Designing a nanobody against a Klebsiella efflux transporter

The target is an efflux RND transporter permease subunit from Klebsiella.

Target sequence: PNIAQTQVKLIPKAPGMTPEEVESRVITPIEQEMLGIPNQAILRSAAKYAIADITIDFTDGTDIYWARQQVAERLSGVMGDLP

Starting nanobody, numbered sequentially like the target: EVQLLESGGGLVQAGDSLRLSCAASGRTFSIYAMGWFRQAPGKEREFVAAIVWSDGKTYYADSVKGRFTISRDNAKNTVYLQMNSLKPEDTAIYYCAAMIFGVPDGYDSEKFYDYWGQGTQVTVSS

Folding the sequences together gives this model.
Amino acid sequence: PNIAQTQVKLIPKAPGMTPEEVESRVITPIEQEMLGIPNQAILRSAAKYAIADITIDFTDGTDIYWARQQVAERLSGVMGDLP
Amino acid sequence: EVQLLESGGGLVQAGDSLRLSCAASGRTFSIYAMGWFRQAPGKEREFVAAIVWSDGKTYYADSVKGRFTISRDNAKNTVYLQMNSLKPEDTAIYYCAAMIFGVPDGYDSEKFYDYWGQGTQVTVSS
Repeated sequence: PNIAQTQVKLIPKAPGMTPEEVESRVITPIEQEMLGIPNQAILRSAAKYAIADITIDFTDGTDIYWARQQVAERLSGVMGDLP
Repeated sequence: EVQLLESGGGLVQAGDSLRLSCAASGRTFSIYAMGWFRQAPGKEREFVAAIVWSDGKTYYADSVKGRFTISRDNAKNTVYLQMNSLKPEDTAIYYCAAMIFGVPDGYDSEKFYDYWGQGTQVTVSS
């Protein structure tokens, strides 16, 4: 398997929200929850109308299955706070 | 948390067309991509097609490229697989699957799909 890039993406939908609302109400809570994940190299995001694009890049050599599990656990912890 | 319901399978003759549907329900707001896989008797499950939800980009297995088309209905959280020019080799159980935690170049690997439907049988007679 090719593991040259360990990256996990989240594409949360936020119907009816402006980019500013997506940023403050969706992206920020998720990013704050993700900050504690070990081995992350870059946390990037873009707010678009009604949708967020969040990318977590991990350091080289990070196991993709472990990375996905870390993201899943953190998202579960913030899910109830999202609109 | 995500439930997937396939429909549209059946028995057809070689050269016929068939359209499969997969409706997603539950906590669908975070679906990154949806895809179709198939498994013929005695064979491993194989990738057929996928669509990334945010931009609608599509991917196909070489064996179906040009004959099958994946599409989506954003309002209904539903994906479709239009299967044209069907061959006996297309006979299989077709499974719908959803990827939540996106791995961009993992669209053809079943292990990155987090939720699966029960499957729908497609049989193509000669």

All structures and outcomes here were computed from predicted interfaces, and none was measured.

Bearing F29A+S54A+F112L+D114P in round 1, the binder was predicted to bind far less strongly than the start, and no reliable complex emerged. Its CDR1 Phe29 had packed against target Pro12, Met79 and Leu82, and CDR2 Ser54 against Ile11. In CDR3, Phe112 had covered target Ile64, Tyr65 and Arg68, while Asp114 formed a salt bridge with Arg68. Losing two rings and a charge was probably too much.

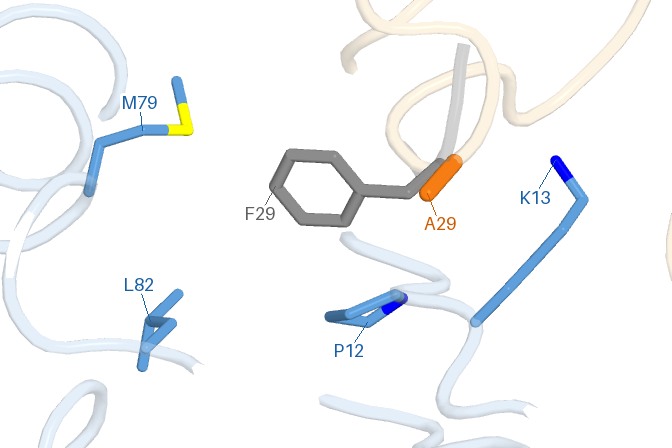
F29A laid onto the earlier pose by target Pro12, Lys13, Met79 and Leu82, with the old side chain gray, the new orange and the target blue. Here and below, any dashes link polar atoms that lie close in one sampled model; a bond that most other predictions lack is treated as absent in the text.

Round 2 brought F101Q+K111S in CDR3. Predicted affinity hardly moved, and the start was kept. Gln101 exchanged target Leu10 and Leu75 for Val8 but still reached Arg68, Val71 and Ala72, suggesting that a ring was optional. Ser111, like the lysine, hydrogen-bonded to target Tyr65.

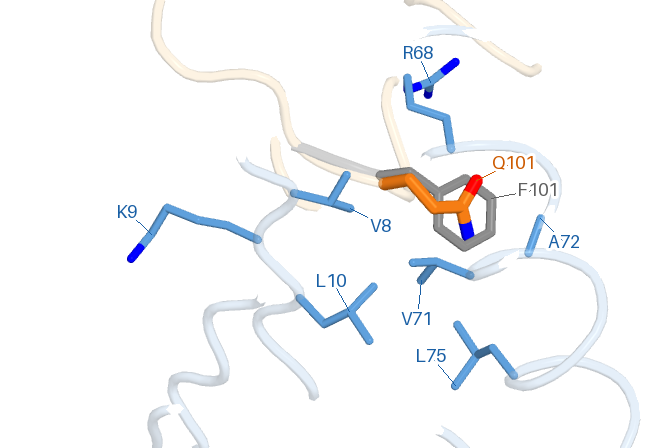
F101Q among target Val8, Leu10, Arg68, Val71, Ala72 and Leu75.

Giving the binder S30A in round 3 produced essentially no change in modelled binding, and it was not retained. Ser30 had only grazed target Ile11, and alanine grazed Ile11 and Pro12, so little seemed at stake.

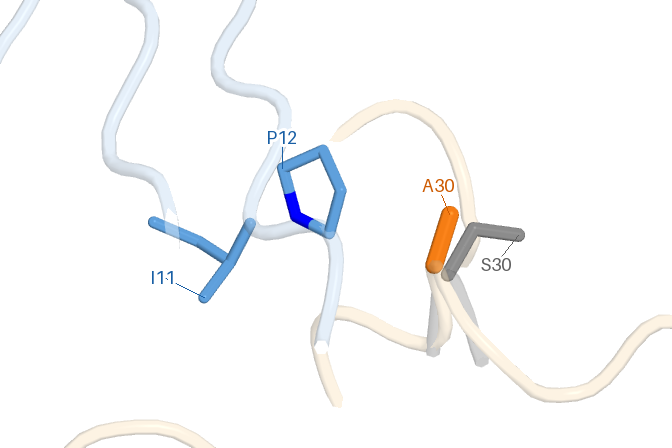
S30A beside target Ile11 and Pro12.

In the F112I variant of round 4, the binder's predicted hold was weaker. Isoleucine kept target Tyr65 and Arg68 but lost Ile64, suggesting that the longer, flat ring spanned this helical patch better.

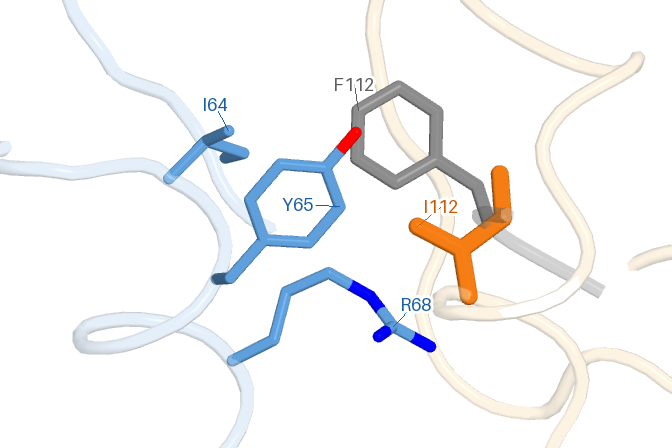
F112I with target Ile64, Tyr65 and Arg68.

Round 5's mutation, G102Y in CDR3, weakened computed binding. Tyrosine preserved glycine's backbone hydrogen bond to target Lys9 and added packing there. However, binder Tyr32 lost Lys9, Val103 lost Arg68 and Phe112 lost Ile64, as though the ring crowded its neighbours.

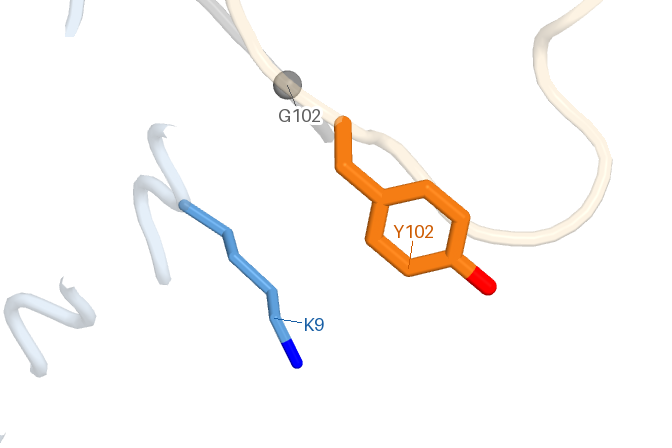
G102Y next to target Lys9.

With F101I+G102F in round 6, the binder was expected to bind less strongly. Ile101 traded target Leu75 for Val8. Phe102 packed on target Lys9 while binder Tyr32 again lost that contact, supporting the inference that a ring at 102 competed for space.

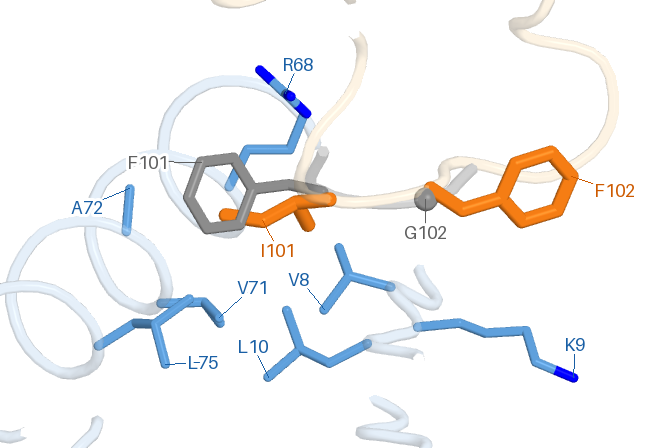
F101I+G102F near target Val8, Lys9, Leu10 and Arg68.

Round 7 combined T28I+Y32N+I100F+V103P. Relative to the best design so far, still the start, predicted affinity fell. Asn32 only brushed target Lys9 and Ile11, where tyrosine had packed, and Pro103 kept Ile64 but lost Arg68. Ile28 and Phe100 contributed little contact, and binder Trp53 left target Lys13. Thinner packing overall was a plausible cause.

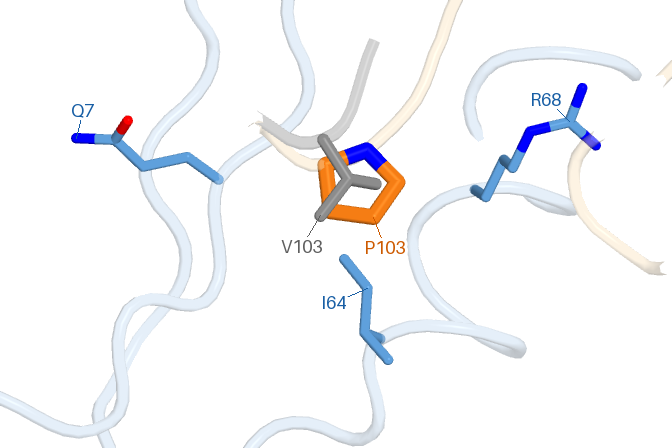
V103P with target Gln7, Ile64 and Arg68.

Taking on F29W+S54V in round 8 left modelled binding about level, and neither was kept. Trp29 retained target Pro12 and Met79 but missed Leu82, while Val54 added Ile51 to Ile11. Binder Phe101 also stopped packing on Arg68, so gains and losses may have cancelled.

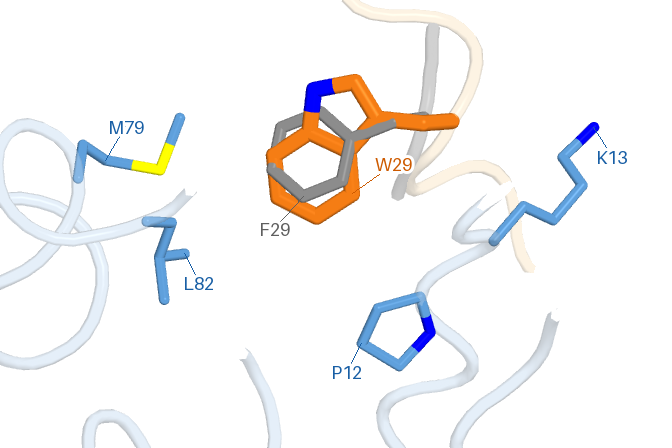
F29W by target Pro12, Lys13, Met79 and Leu82.

In round 9's I100R variant, the predicted hold was stronger, and this became the best design so far. The CDR3 isoleucine had skimmed target Lys9 and Leu10, whereas arginine skimmed Lys9, Arg68, Ala72 and Leu75. Binder Phe101 gained target Val8, perhaps through a resettled loop, but such light contacts did not fully explain the gain.

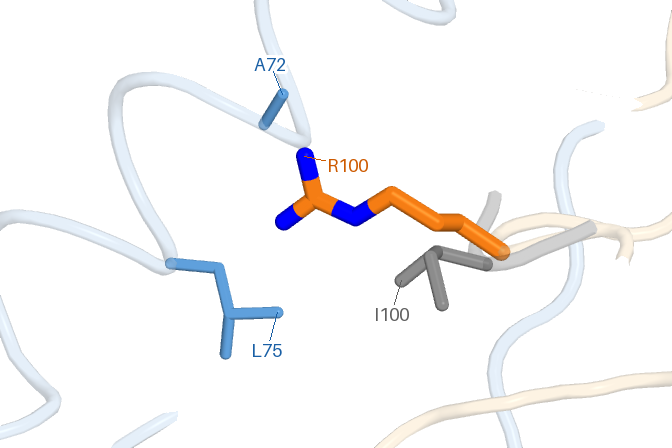
I100R near target Ala72 and Leu75.

Round 10's F29S+F101N+V103F+P104L greatly weakened computed binding and gave no trustworthy structure. Small polar residues replaced both phenylalanines that had faced the target's hydrophobic patches, and larger ones replaced Val103, against target Ile64 and Arg68, and Pro104, against Gln7. Lost packing and crowding could both have contributed.

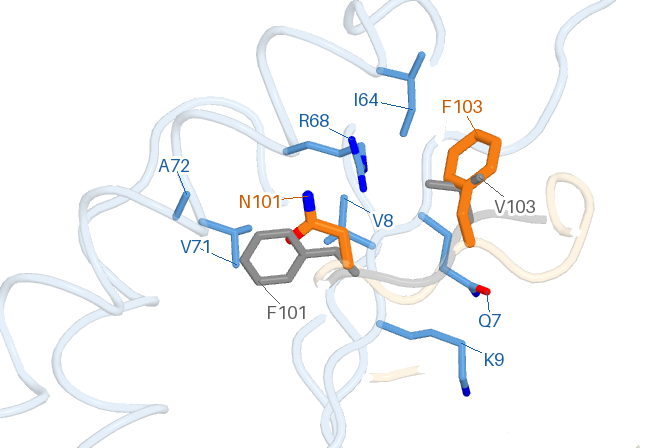
F101N+V103F laid onto the earlier pose by target Val8, Ile64, Arg68 and Val71.

Carrying R27Q+S30A+S54P+F101L in round 11, the binder was predicted to bind more strongly, and all four were carried forward. Pro54 extended serine's contact with target Ile11 to Lys48, Ile51 and Asp53. Binder Asp55 gained a salt bridge to Lys48, and Ile31 a backbone hydrogen bond to Lys13, although Asn77 lost its bond to Lys13. Leu101 packed less widely than phenylalanine, keeping target Arg68, Val71 and Ala72, while Ala30 touched lightly and Gln27 made no lasting contact. Rigid proline may have positioned CDR2 well, though no mutation was isolated.

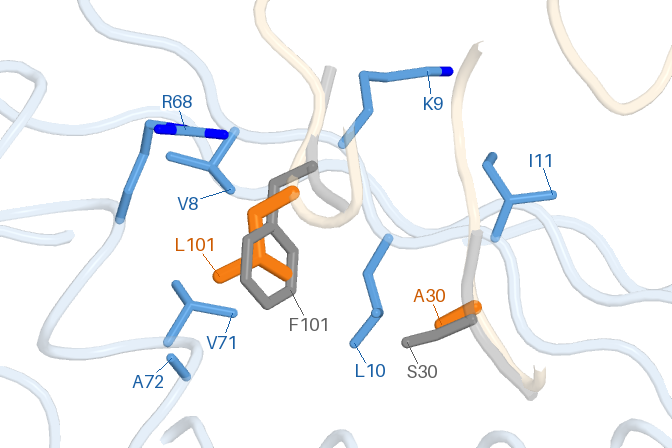
F101L+S30A with target Leu10, Ile11, Arg68, Val71 and Ala72.

Round 12 introduced Y32H+L101P+G102H+D105A. Predicted affinity dropped sharply, and the complex could not be modelled reliably. Binder Asp105 had made no regular contact, but the others altered Tyr32's packing and the segment whose backbone bonded to target Arg68 and Lys9. Proline's constrained backbone at 101, beside a bulky histidine, may have distorted it.

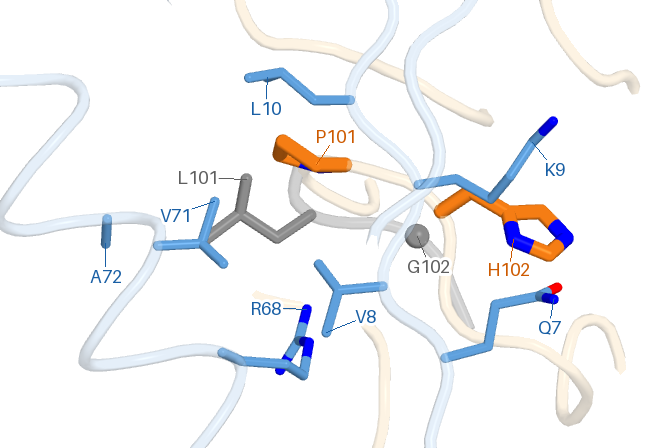
L101P+G102H laid onto the earlier pose by target Val8, Lys9 and Arg68.

Giving the binder K111V in round 13 resulted in a large loss of modelled binding, with no dependable structure. Lys111 had by then only grazed target Tyr65, so contacts did not explain this. Since serine had been tolerated in round 2, the position may prefer a polar residue.

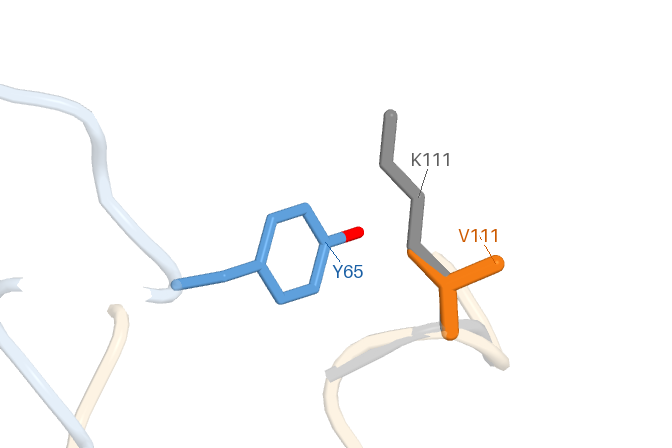
K111V laid onto the earlier pose beside target Tyr65.

In round 14's T28I+P54N variant, the predicted hold was weaker. Ile28 gained a backbone hydrogen bond to target Lys13, but Asn54 kept only Ile11, and the salt bridge from binder Asp55 to target Lys48 disappeared. This fitted the idea that proline organised CDR2.

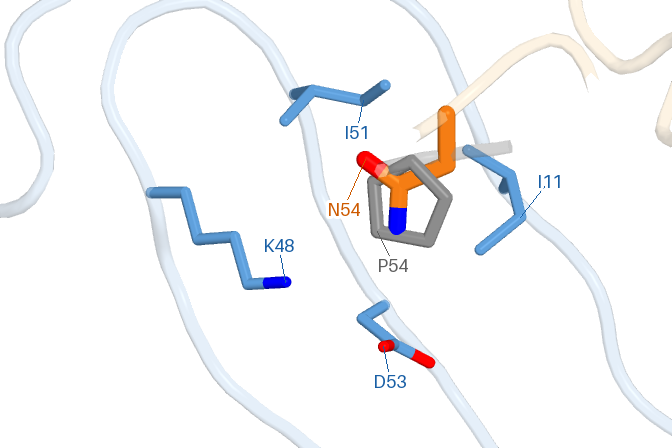
P54N with target Ile11, Lys48, Ile51 and Asp53.

T28F in round 15 left computed binding much as it was and was set aside. Like threonine, the CDR1 phenylalanine merely brushed target Lys13, and packing elsewhere shifted both ways. The extra bulk apparently found nothing to fill.

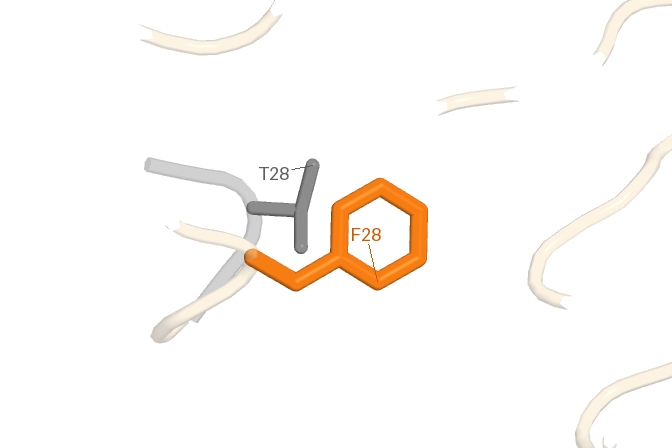
T28F, with no target residue close enough to draw.

Bearing I31S+Y32R+V103I+P104K in round 16, the binder was expected to bind far less strongly, and its placement was uncertain. Tyr32 and Pro104 had both packed on target Lys9, so two positive charges there could have been repelled. Ser31 and Ile103 might also have disturbed contacts with target Lys13 and Ile64.

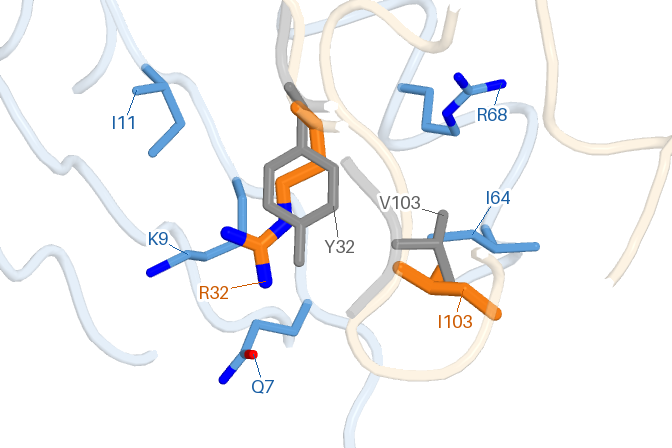
Y32R+V103I laid onto the earlier pose by target Lys9, Ile11, Ile64 and Arg68.

Round 17 tested A30S+D114E. Predicted affinity rose, making this the best design so far. Unlike alanine, the restored Ser30 hydrogen-bonded to the backbone of target Ile11, although binder Ile31 lost its bond to Lys13. Glu114 kept the salt bridge to target Arg68, and binder Val103 and Phe112 regained packing on that arginine. The longer acid may have positioned it better, but either mutation could have been responsible.

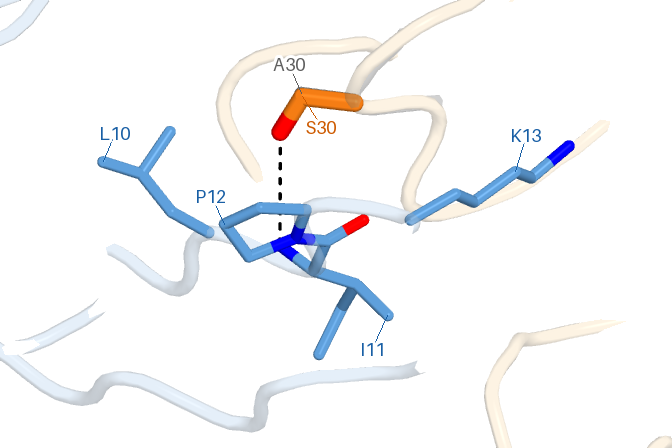
A30S beside target Leu10, Ile11, Pro12 and Lys13.

Taking on T28A+S30K+Y32G+D55Q in round 18 caused a large loss of modelled binding and left no credible complex. Thr28 had been peripheral, but the other mutations removed Ser30's hydroxyl, Tyr32's ring and the charge pairing Asp55 with target Lys48. Their combined loss probably undermined CDR1 and CDR2.

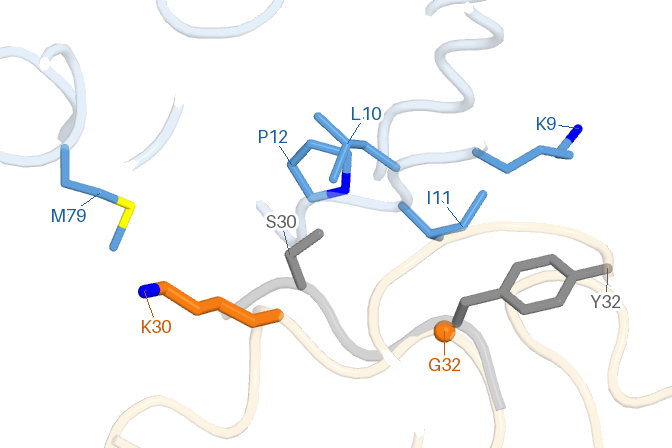
S30K+Y32G laid onto the earlier pose by target Lys9, Ile11 and Pro12.

The best design overall was that of round 17, carrying R27Q+S54P+I100R+F101L+D114E. It was predicted to bind far better than the start, with a confidently modelled interface.

Final sequence: EVQLLESGGGLVQAGDSLRLSCAASGQTFSIYAMGWFRQAPGKEREFVAAIVWPDGKTYYADSVKGRFTISRDNAKNTVYLQMNSLKPEDTAIYYCAAMRLGVPDGYDSEKFYEYWGQGTQVTVSS

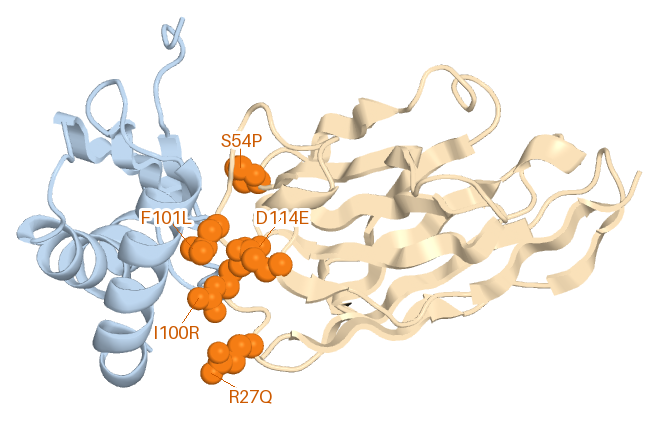
The final complex, with the target pale blue, the binder pale orange and side chains differing from the start as orange spheres.

The predictions favored a binder that surrounded target Arg68, using an acid at 114, phenylalanine at 112 and valine at 103, the latter two also covering Ile64. Position 101 accepted leucine, phenylalanine or glutamine against the same helix, and arginine was preferred to isoleucine at 100. Along target residues 9 to 13, the favored arrangement was backbone hydrogen bonding from Gly102 and Phe29, packing from Tyr32 and Pro104, and a small residue at 30. An aromatic at 29 suited the hydrophobic patch around target Pro12 and Met79, while proline at 54 and aspartate at 55 suited Ile11, Ile51 and Lys48.

The predictions argued against tyrosine at 102, isoleucine at 112 and valine at 111. Less certainly, because these changes came in groups, they discouraged other rings at 102, shrinking Phe29, replacing Tyr32 or Pro54, putting proline at 101 and bringing positive charge to 32 or 104 beside target Lys9.